The binder, an antibody Fv, covers a largely basic surface of the ribonuclease P protein component from Planctomycetota, spanning exposed strands and the helices and loops beside them.

Target: MNDTIHTNTSLKKEQRLRKRKDFEKVFEEGTVFRCKNLNAYVLPNSLDFSRIGLVTGKKVGHAVERNRIRRLLRECFRLNKALLGPGLDVVLVAKKGFPTTFSGAEEEFKRLIGRLKIQRKSG

Starting design: VH: EVQLQQSGAELVKPGASVKLSCKASGYTDDSYIIYWVKQRPGQGPEWIGEINPEFGYTKFNEKFKSKATLTVDKSSSTAYIQLSSLTSEDSAVYYCSSTGDDDTSSDAMFYWGQGTTLTVSS VL: DVVMTQTPKFLLVSAGDRVTITCKASQSVFEELAWYQQKPGQSPKLLIYYVSNRHTGVPDRFTGSGYGTDFTFTISAVQAEDLAVYFCQQDFIEPMTFGGGTKLEIK

This is the structural model for those sequences.
Amino acid sequence: MNDTIHTNTSLKKEQRLRKRKDFEKVFEEGTVFRCKNLNAYVLPNSLDFSRIGLVTGKKVGHAVERNRIRRLLRECFRLNKALLGPGLDVVLVAKKGFPTTFSGAEEEFKRLIGRLKIQRKSG
Amino acid sequence: EVQLQQSGAELVKPGASVKLSCKASGYTDDSYIIYWVKQRPGQGPEWIGEINPEFGYTKFNEKFKSKATLTVDKSSSTAYIQLSSLTSEDSAVYYCSSTGDDDTSSDAMFYWGQGTTLTVSS
Amino acid sequence: DVVMTQTPKFLLVSAGDRVTITCKASQSVFEELAWYQQKPGQSPKLLIYYVSNRHTGVPDRFTGSGYGTDFTFTISAVQAEDLAVYFCQQDFIEPMTFGGGTKLEIK
């Protein structure tokens, strides 16, 4: 039982949703959870880990701002994926007003994940 | 200016299908969501579902999943709802609505069409 | 589904009165709540989103407050043109759900 050098701050390729069909399935079949600056589409998967897809809407800003926000969210997921837990495909959609600092982005990410946990517990 | 123009009133027989339209104008791109809402007299509105042209998906209230089909023709900026196997319970005003075209991040229903009255006569 | 319970269902008031409408959600919707006005023969119109943010052009007499499960909508001094049905709506989780409405009439 080797627990564990904690390598869970890495983001492996299999932990990212990359194929268009995977995004479409999560959008169509997933449960939407809305927050002020960030929405989540959540679909159970049969894996022992969760996967993340990152999307920025056109109203978030120009390409440079959208790319920065995607990088921030990717970092938030990489550093905090244990909070999400396994078995979920999640597409995060950043909305107008999403923070452009890491500390702001992480606060929004944790807020959304906390809301997901509350809803799953109560539902 | 954003406007949602809906098709005219429909009178149909039970068991038929009907297709209602919602033409969107005044948007700068396809970054809005079109919602469909049912409202019967004396009752609160019911969310039927949504179509998102930007991300290419539809979603439905489970109550309406077998009743409604949502589509959009991007070239004409027209959204459609098709209602099948009509009964008197489907008699209502049907609204399309949308998210805002402005800088807000809200997914609230900022714009509304004028509504289409559907009457299913027995 | 999140059930949105509005009270009261009906109000008859005089011009200038303060009106208070409450909306209770069957589970927390946090701050994801909007208020709409539907005048007779018209489509609904957004008044307030995110609990307390007035949509452009909405008069100051319309205010909202609350968080989680308990929300309040207030008209500080009712005017004759405020005759309408008012609805709350949560958009935290799908399906989006509306309250049953509050019909406001002016004496």

The prefixes H: and L: mark the binder's heavy and light chains, and unprefixed residues belong to the target. Numbering runs sequentially along each chain, without an antibody scheme. All structures and outcomes here are computational predictions, and no binding has been measured. Each round modifies the current lead, initially the starting design, and is compared with it.

## Round 1

H:D30H replaces an aspartate that forms a salt bridge with Lys58. L:F92Y adds a hydroxyl to a CDR-L3 ring that rests against Phe33 and Arg115, at a position whose backbone hydrogen-bonds to that of Arg34. Predicted affinity falls sharply, and no reliable complex emerges. Lost charge pairing or a poorly accommodated hydroxyl could be responsible.

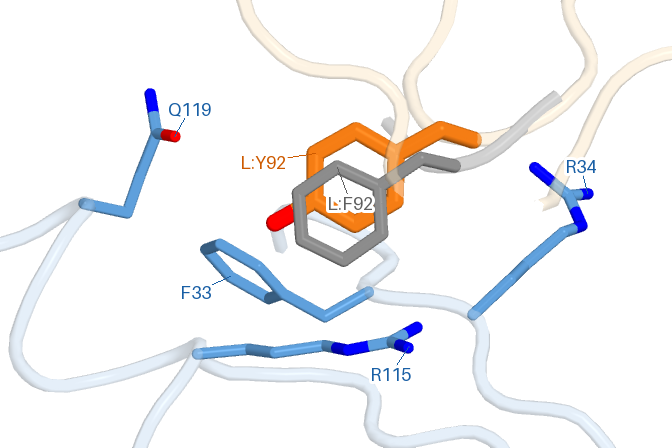
L:F92Y near Phe33, Arg34 and Arg115, with the old side chain gray, the new one orange and target residues blue. In every panel, a dashed line is a polar contact in that particular model; only those that persist from model to model count as bonds in the text.

## Round 2

H:D107I alters a CDR-H3 aspartate that forms salt bridges with Arg34 and Lys95 and a hydrogen bond with Asn39. L:Y50W enlarges a tyrosine that lies against Lys36 and hydrogen-bonds to its backbone. The predicted effect is strongly negative, leaving the binding mode uncertain. Isoleucine cannot satisfy those polar partners, although the bulkier tryptophan may also contribute.

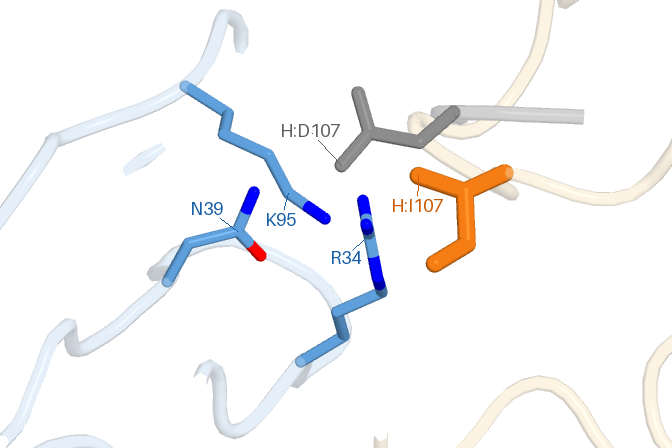
H:D107I with Arg34, Asn39 and Lys95.

## Round 3

H:Y57L removes a CDR-H2 ring that contacts Phe27, Glu28 and Tyr41 and hydrogen-bonds to the last. L:F92W puts a larger ring beside Phe33 and Arg115. Predicted affinity falls steeply, with no dependable placement of the binder. Both edits reshape aromatic contacts, and their effects cannot be separated.

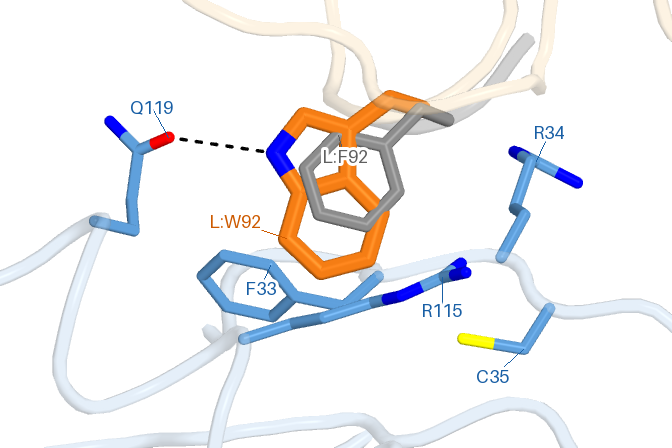
L:F92W among Phe33, Arg34, Cys35 and Arg115.

## Round 4

L:F92L alone exchanges the ring against Phe33 and Arg115 for a branched aliphatic side chain. The predicted effect is large and negative, and the complex is again poorly defined. Hydrophobicity alone appears insufficient: a flat ring probably suits the neighboring aromatic and guanidinium groups. The tyrosine and tryptophan variants hint that exact size matters too, but each came with another edit.

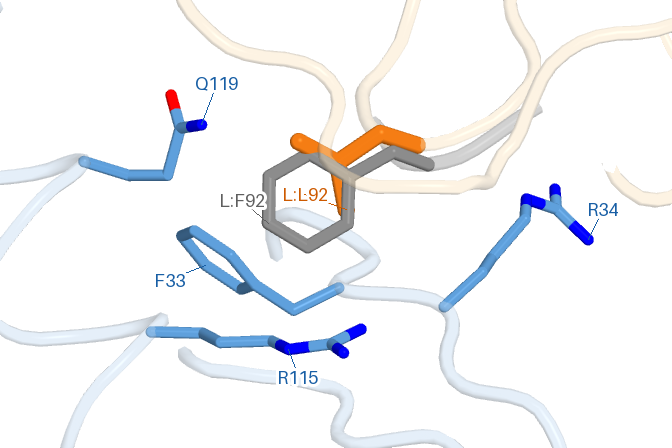
L:F92L beside Phe33, Arg34, Arg115 and Gln119.

## Round 5

H:T58K changes a CDR-H2 residue whose backbone hydrogen-bonds to Glu28, while L:D91G removes a carboxylate that only grazes Arg34. Predicted affinity rises, and this pair enters the current lead. H:Lys58 keeps the backbone bond and L:Gly91 remains marginal. Elsewhere, L:Phe30 loses Ile118 and L:Glu32 loses its bond to the Lys36 backbone. These contacts do not explain the gain.

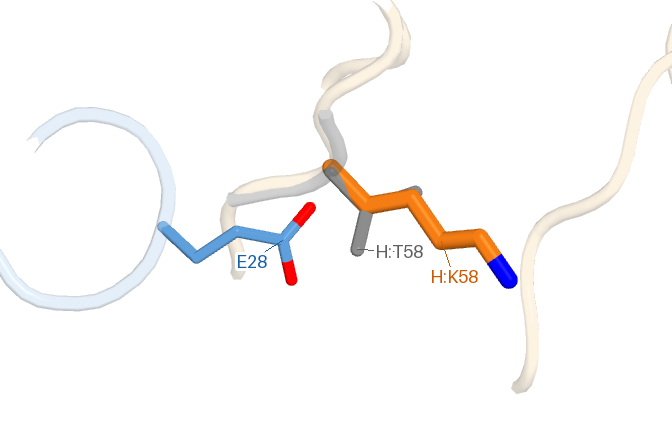
H:T58K next to Glu28.

## Round 6

H:Y57F deletes only the hydroxyl of the tyrosine that touches Phe27 and Glu28 and hydrogen-bonds to Tyr41. The predicted effect is negative. The ring now meets Ile5, Glu24 and Phe27, while H:Phe55 leaves Phe27 and Val93 for Thr4, Ile5 and a backbone hydrogen bond with Arg20. The hydroxyl, also absent from the earlier leucine variant, probably helps hold CDR-H2 in register.

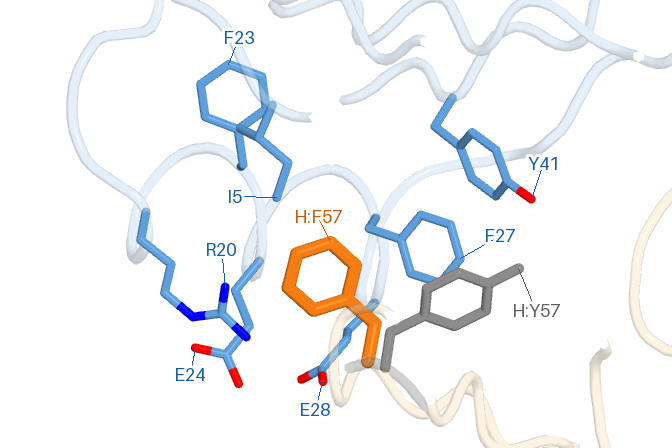
H:Y57F with surrounding residues including Ile5, Glu24, Phe27 and Tyr41.

## Round 7

H:S105F replaces a CDR-H3 serine that nestles against Lys95 and Lys96, bonding to the Lys36 backbone and, through its own backbone, to Lys95. L:Y50P removes the tyrosine that also engages Lys36. Predicted affinity falls markedly, and no trustworthy pose remains. Both side chains lose their hydroxyls; crowding by phenylalanine or loop distortion by proline may add to the cost.

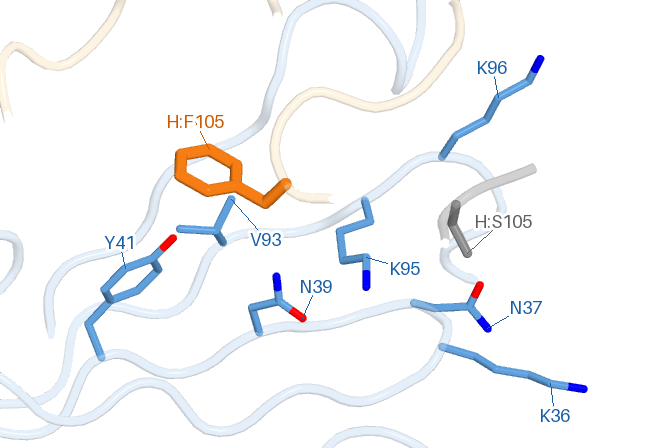
H:S105F superimposed on the lead's pose, near Lys36, Asn39, Lys95 and Lys96.

## Round 8

L:M96W enlarges a CDR-L3 methionine that makes only slight contact with Arg34. The predicted effect is positive, so the tryptophan is carried forward. It lies against both Val32 and Arg34, and H:Tyr35 gains a hydrogen bond to that arginine. L:Glu94 gives up its Arg34 salt bridge while gaining Thr31 contact and backbone pairing with Val32, and H:Asp101 loses its salt bridge with Lys59. The broad indole probably fills space around Arg34 well enough to outweigh these losses.

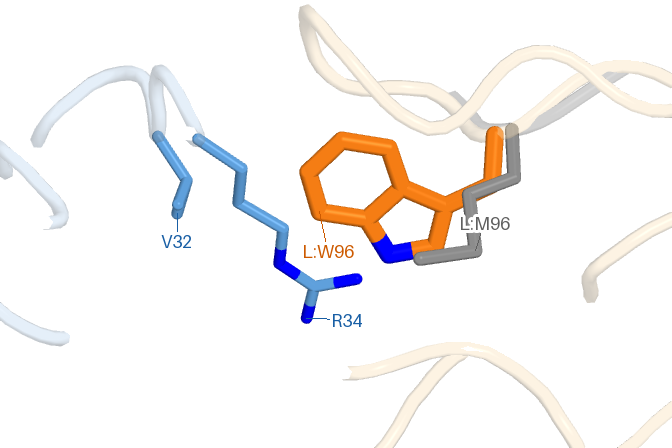
L:M96W with Val32 and Arg34.

## Round 9

H:E54M substitutes a CDR-H2 glutamate that lies along Lys58 and hydrogen-bonds to its backbone. Predicted affinity falls by a wide margin. Methionine touches Gly57 and Lys58 but lacks the hydrogen bond, and H:Ser31 loses contact with Lys59. This lysine-bearing stretch seems to need an acceptor, and perhaps a negative charge, more than nonpolar contact.

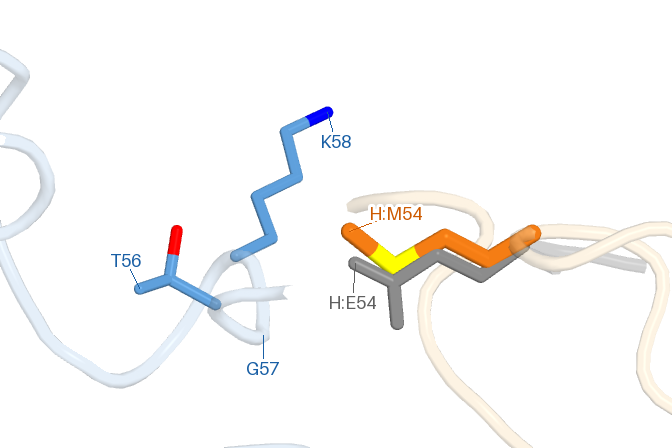
H:E54M alongside Thr56, Gly57 and Lys58.

## Round 10

H:G100N and H:D101N change adjacent CDR-H3 residues whose backbones hydrogen-bond to Lys59. The predicted effect is essentially neutral, and the current lead stays. H:Asn100 makes no consistent contact, whereas H:Asn101 keeps its backbone bond and adds a side-chain bond to Lys59. That lysine also gains a salt bridge with H:Asp29, while H:Ser105 loses its Lys36 bond and its packing against Lys95. Gains and losses may simply cancel.

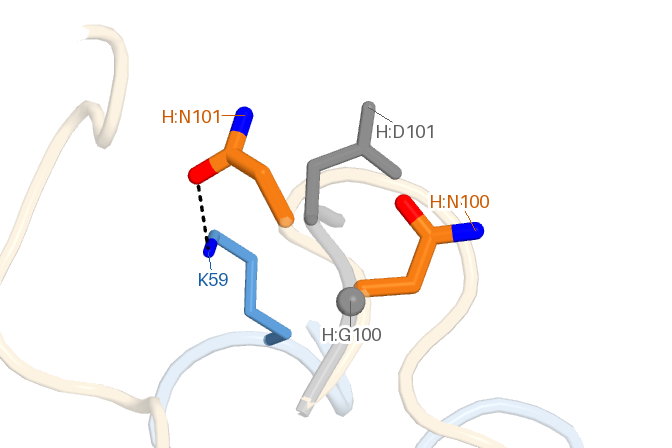
H:G100N and H:D101N near Lys59.

## Round 11

H:G100Q adds a side chain where the backbone bonds to Lys59, and H:D103E lengthens an acid at the fringe of Lys96. Predicted affinity is about unchanged, and neither edit is kept. H:Gln100 has no persistent partner, and H:Glu103 is as peripheral as the aspartate was. The backbone bond at H:Gly100 appears dispensable.

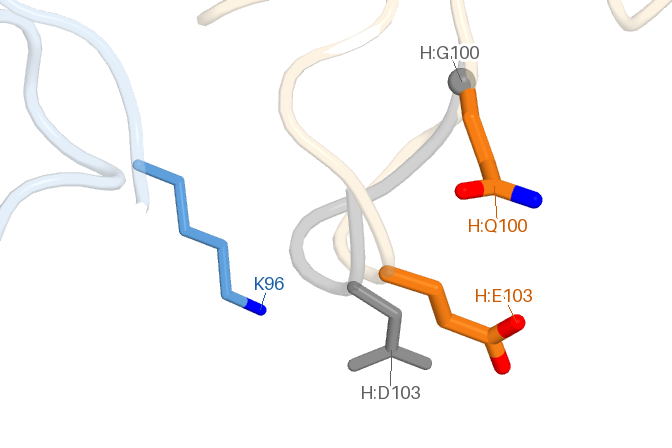
H:G100Q and H:D103E, shown with Lys96.

## Round 12

H:T99E introduces an acid at a CDR-H3 position with no regular target contact. H:D107Y replaces the aspartate engaging Arg34, Asn39 and Lys95. The predicted effect is heavily negative, with no credible docking arrangement. Tyrosine can hydrogen-bond but is bulky and uncharged, a plausible cause, although the new glutamate could also disturb the loop.

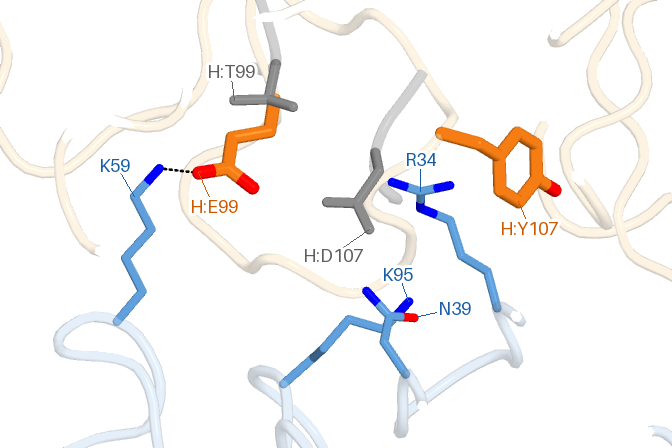
H:T99E and H:D107Y with Arg34, Asn39, Lys59 and Lys95.

## Round 13

H:D30G removes the carboxylate paired with Lys58, and H:D107S removes the one between Arg34 and Lys95. Predicted affinity falls a long way, and the binder's position becomes unclear. Serine avoids added bulk, so lost charge complementarity is a reasonable explanation, though it cannot be assigned to either site.

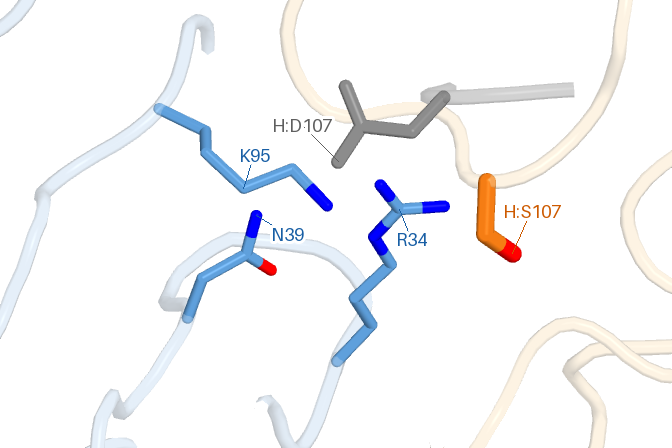
H:D107S overlaid on the lead's pose, with Arg34, Asn39 and Lys95.

## Round 14

H:T104D changes a CDR-H3 threonine that just brushes Lys96, and L:W96M restores methionine in place of the indole against Val32 and Arg34. The predicted effect is strongly negative. H:Asp104 finds no stable partner, and L:Met96 reaches only Arg34. H:Tyr35 loses its Arg34 bond and L:Glu94 loosens from Thr31 and Val32, although H:Asp101 regains its Lys59 salt bridge. This largely reverses round 8, again supporting tryptophan, but the aspartate may share responsibility.

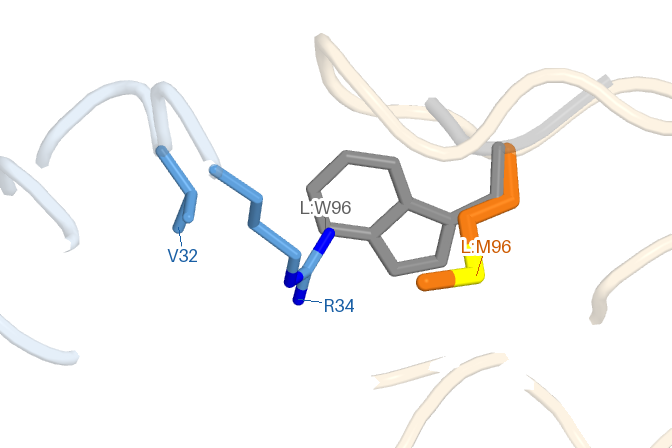
L:W96M beside Val32 and Arg34.

## Round 15

H:T104P places proline at the same threonine on the edge of Lys96. L:E94S shortens a glutamate that contacts Thr31 and Val32 and hydrogen-bonds to the Val32 backbone. Predicted affinity rises, and both edits join the current lead. H:Pro104 lies against Lys59 and Lys96, while L:Ser94 preserves the Val32 bonds without touching Thr31. H:Asp101 recovers its Lys59 salt bridge and H:Lys58 its backbone bond to Glu28, but H:Ser105 loses its Lys36 bond and Lys95 packing. Proline may stiffen the loop, and serine may fit the strand edge more economically; neither is tested alone.

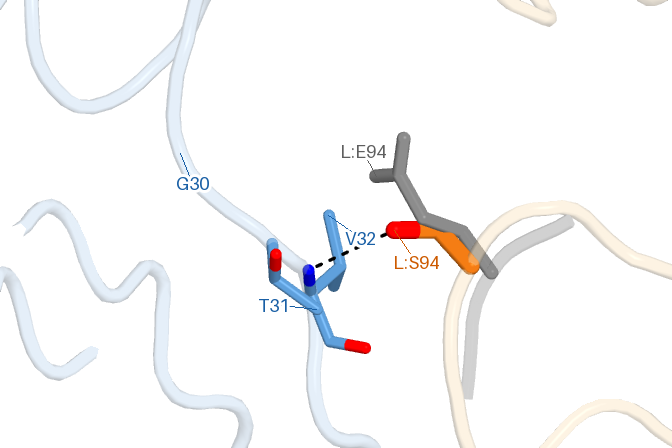
L:E94S with Gly30, Thr31 and Val32.

## Round 16

H:F55G strips away a CDR-H2 ring seated among Phe27, Val55, Gly57 and Val93. H:D107K reverses the charge facing Arg34 and Lys95. Predicted affinity falls drastically, and no well-defined complex results. An emptied hydrophobic patch and electrostatic repulsion are both plausible causes.

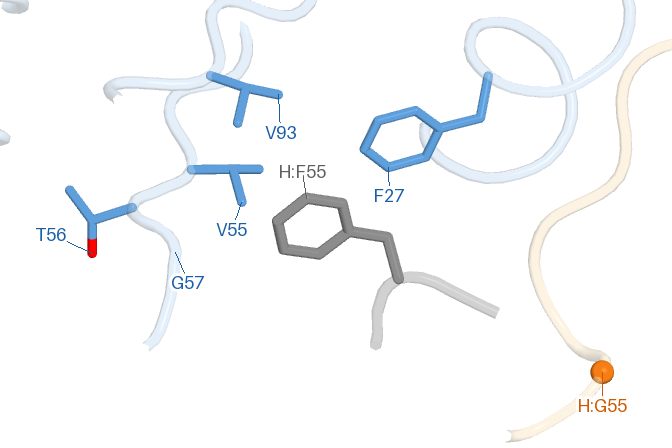
H:F55G placed on the lead's pose, near Phe27, Val55, Gly57 and Val93.

## Final design and preferences of the site

The best design is the lead from round 15, carrying H:T58K, H:T104P, L:D91G, L:E94S and L:M96W. Its interface is modelled with confidence, and its predicted affinity is far above that of the start.

Final design: VH: EVQLQQSGAELVKPGASVKLSCKASGYTDDSYIIYWVKQRPGQGPEWIGEINPEFGYKKFNEKFKSKATLTVDKSSSTAYIQLSSLTSEDSAVYYCSSTGDDDPSSDAMFYWGQGTTLTVSS VL: DVVMTQTPKFLLVSAGDRVTITCKASQSVFEELAWYQQKPGQSPKLLIYYVSNRHTGVPDRFTGSGYGTDFTFTISAVQAEDLAVYFCQQGFISPWTFGGGTKLEIK

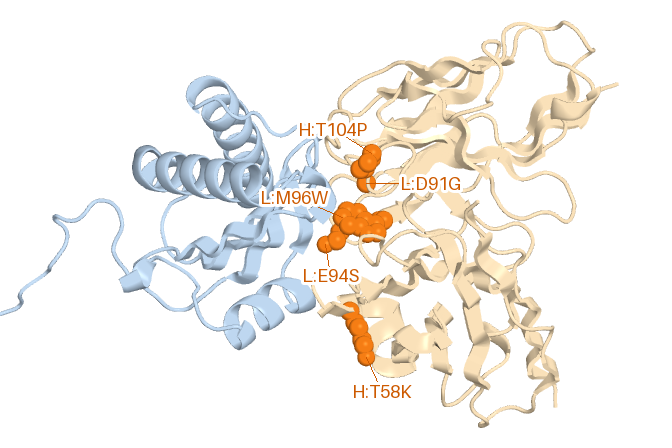
The whole final complex, with the target pale blue, the binder pale orange and side chains differing from the start as orange spheres.

The predictions favor aromatic side chains along the target's exposed strand: L:Phe92 against Phe33 and Arg115, and L:Trp96 against Val32 and Arg34. In CDR-H2 they favor H:Tyr57, with its hydroxyl on Tyr41, and the acceptor H:Glu54 at the Lys58 backbone. Single edits support each of these choices.

Paired edits give less direct support for H:Asp107 between Arg34 and Lys95, where every replacement accompanies a large predicted loss, for H:Asp30 at Lys58, and for H:Phe55 over the hydrophobic patch around Phe27 and Val93. Compact residues at L:94 and H:104, serine and proline, are favored together, while H:100, H:101 and H:103 tolerate the polar substitutions tried.

The changes to avoid, according to the predictions, are trading the central rings for aliphatic side chains, deleting the polar groups that anchor CDR-H2, and neutralizing or reversing the acids that bridge to Arg34, Lys58 and Lys95.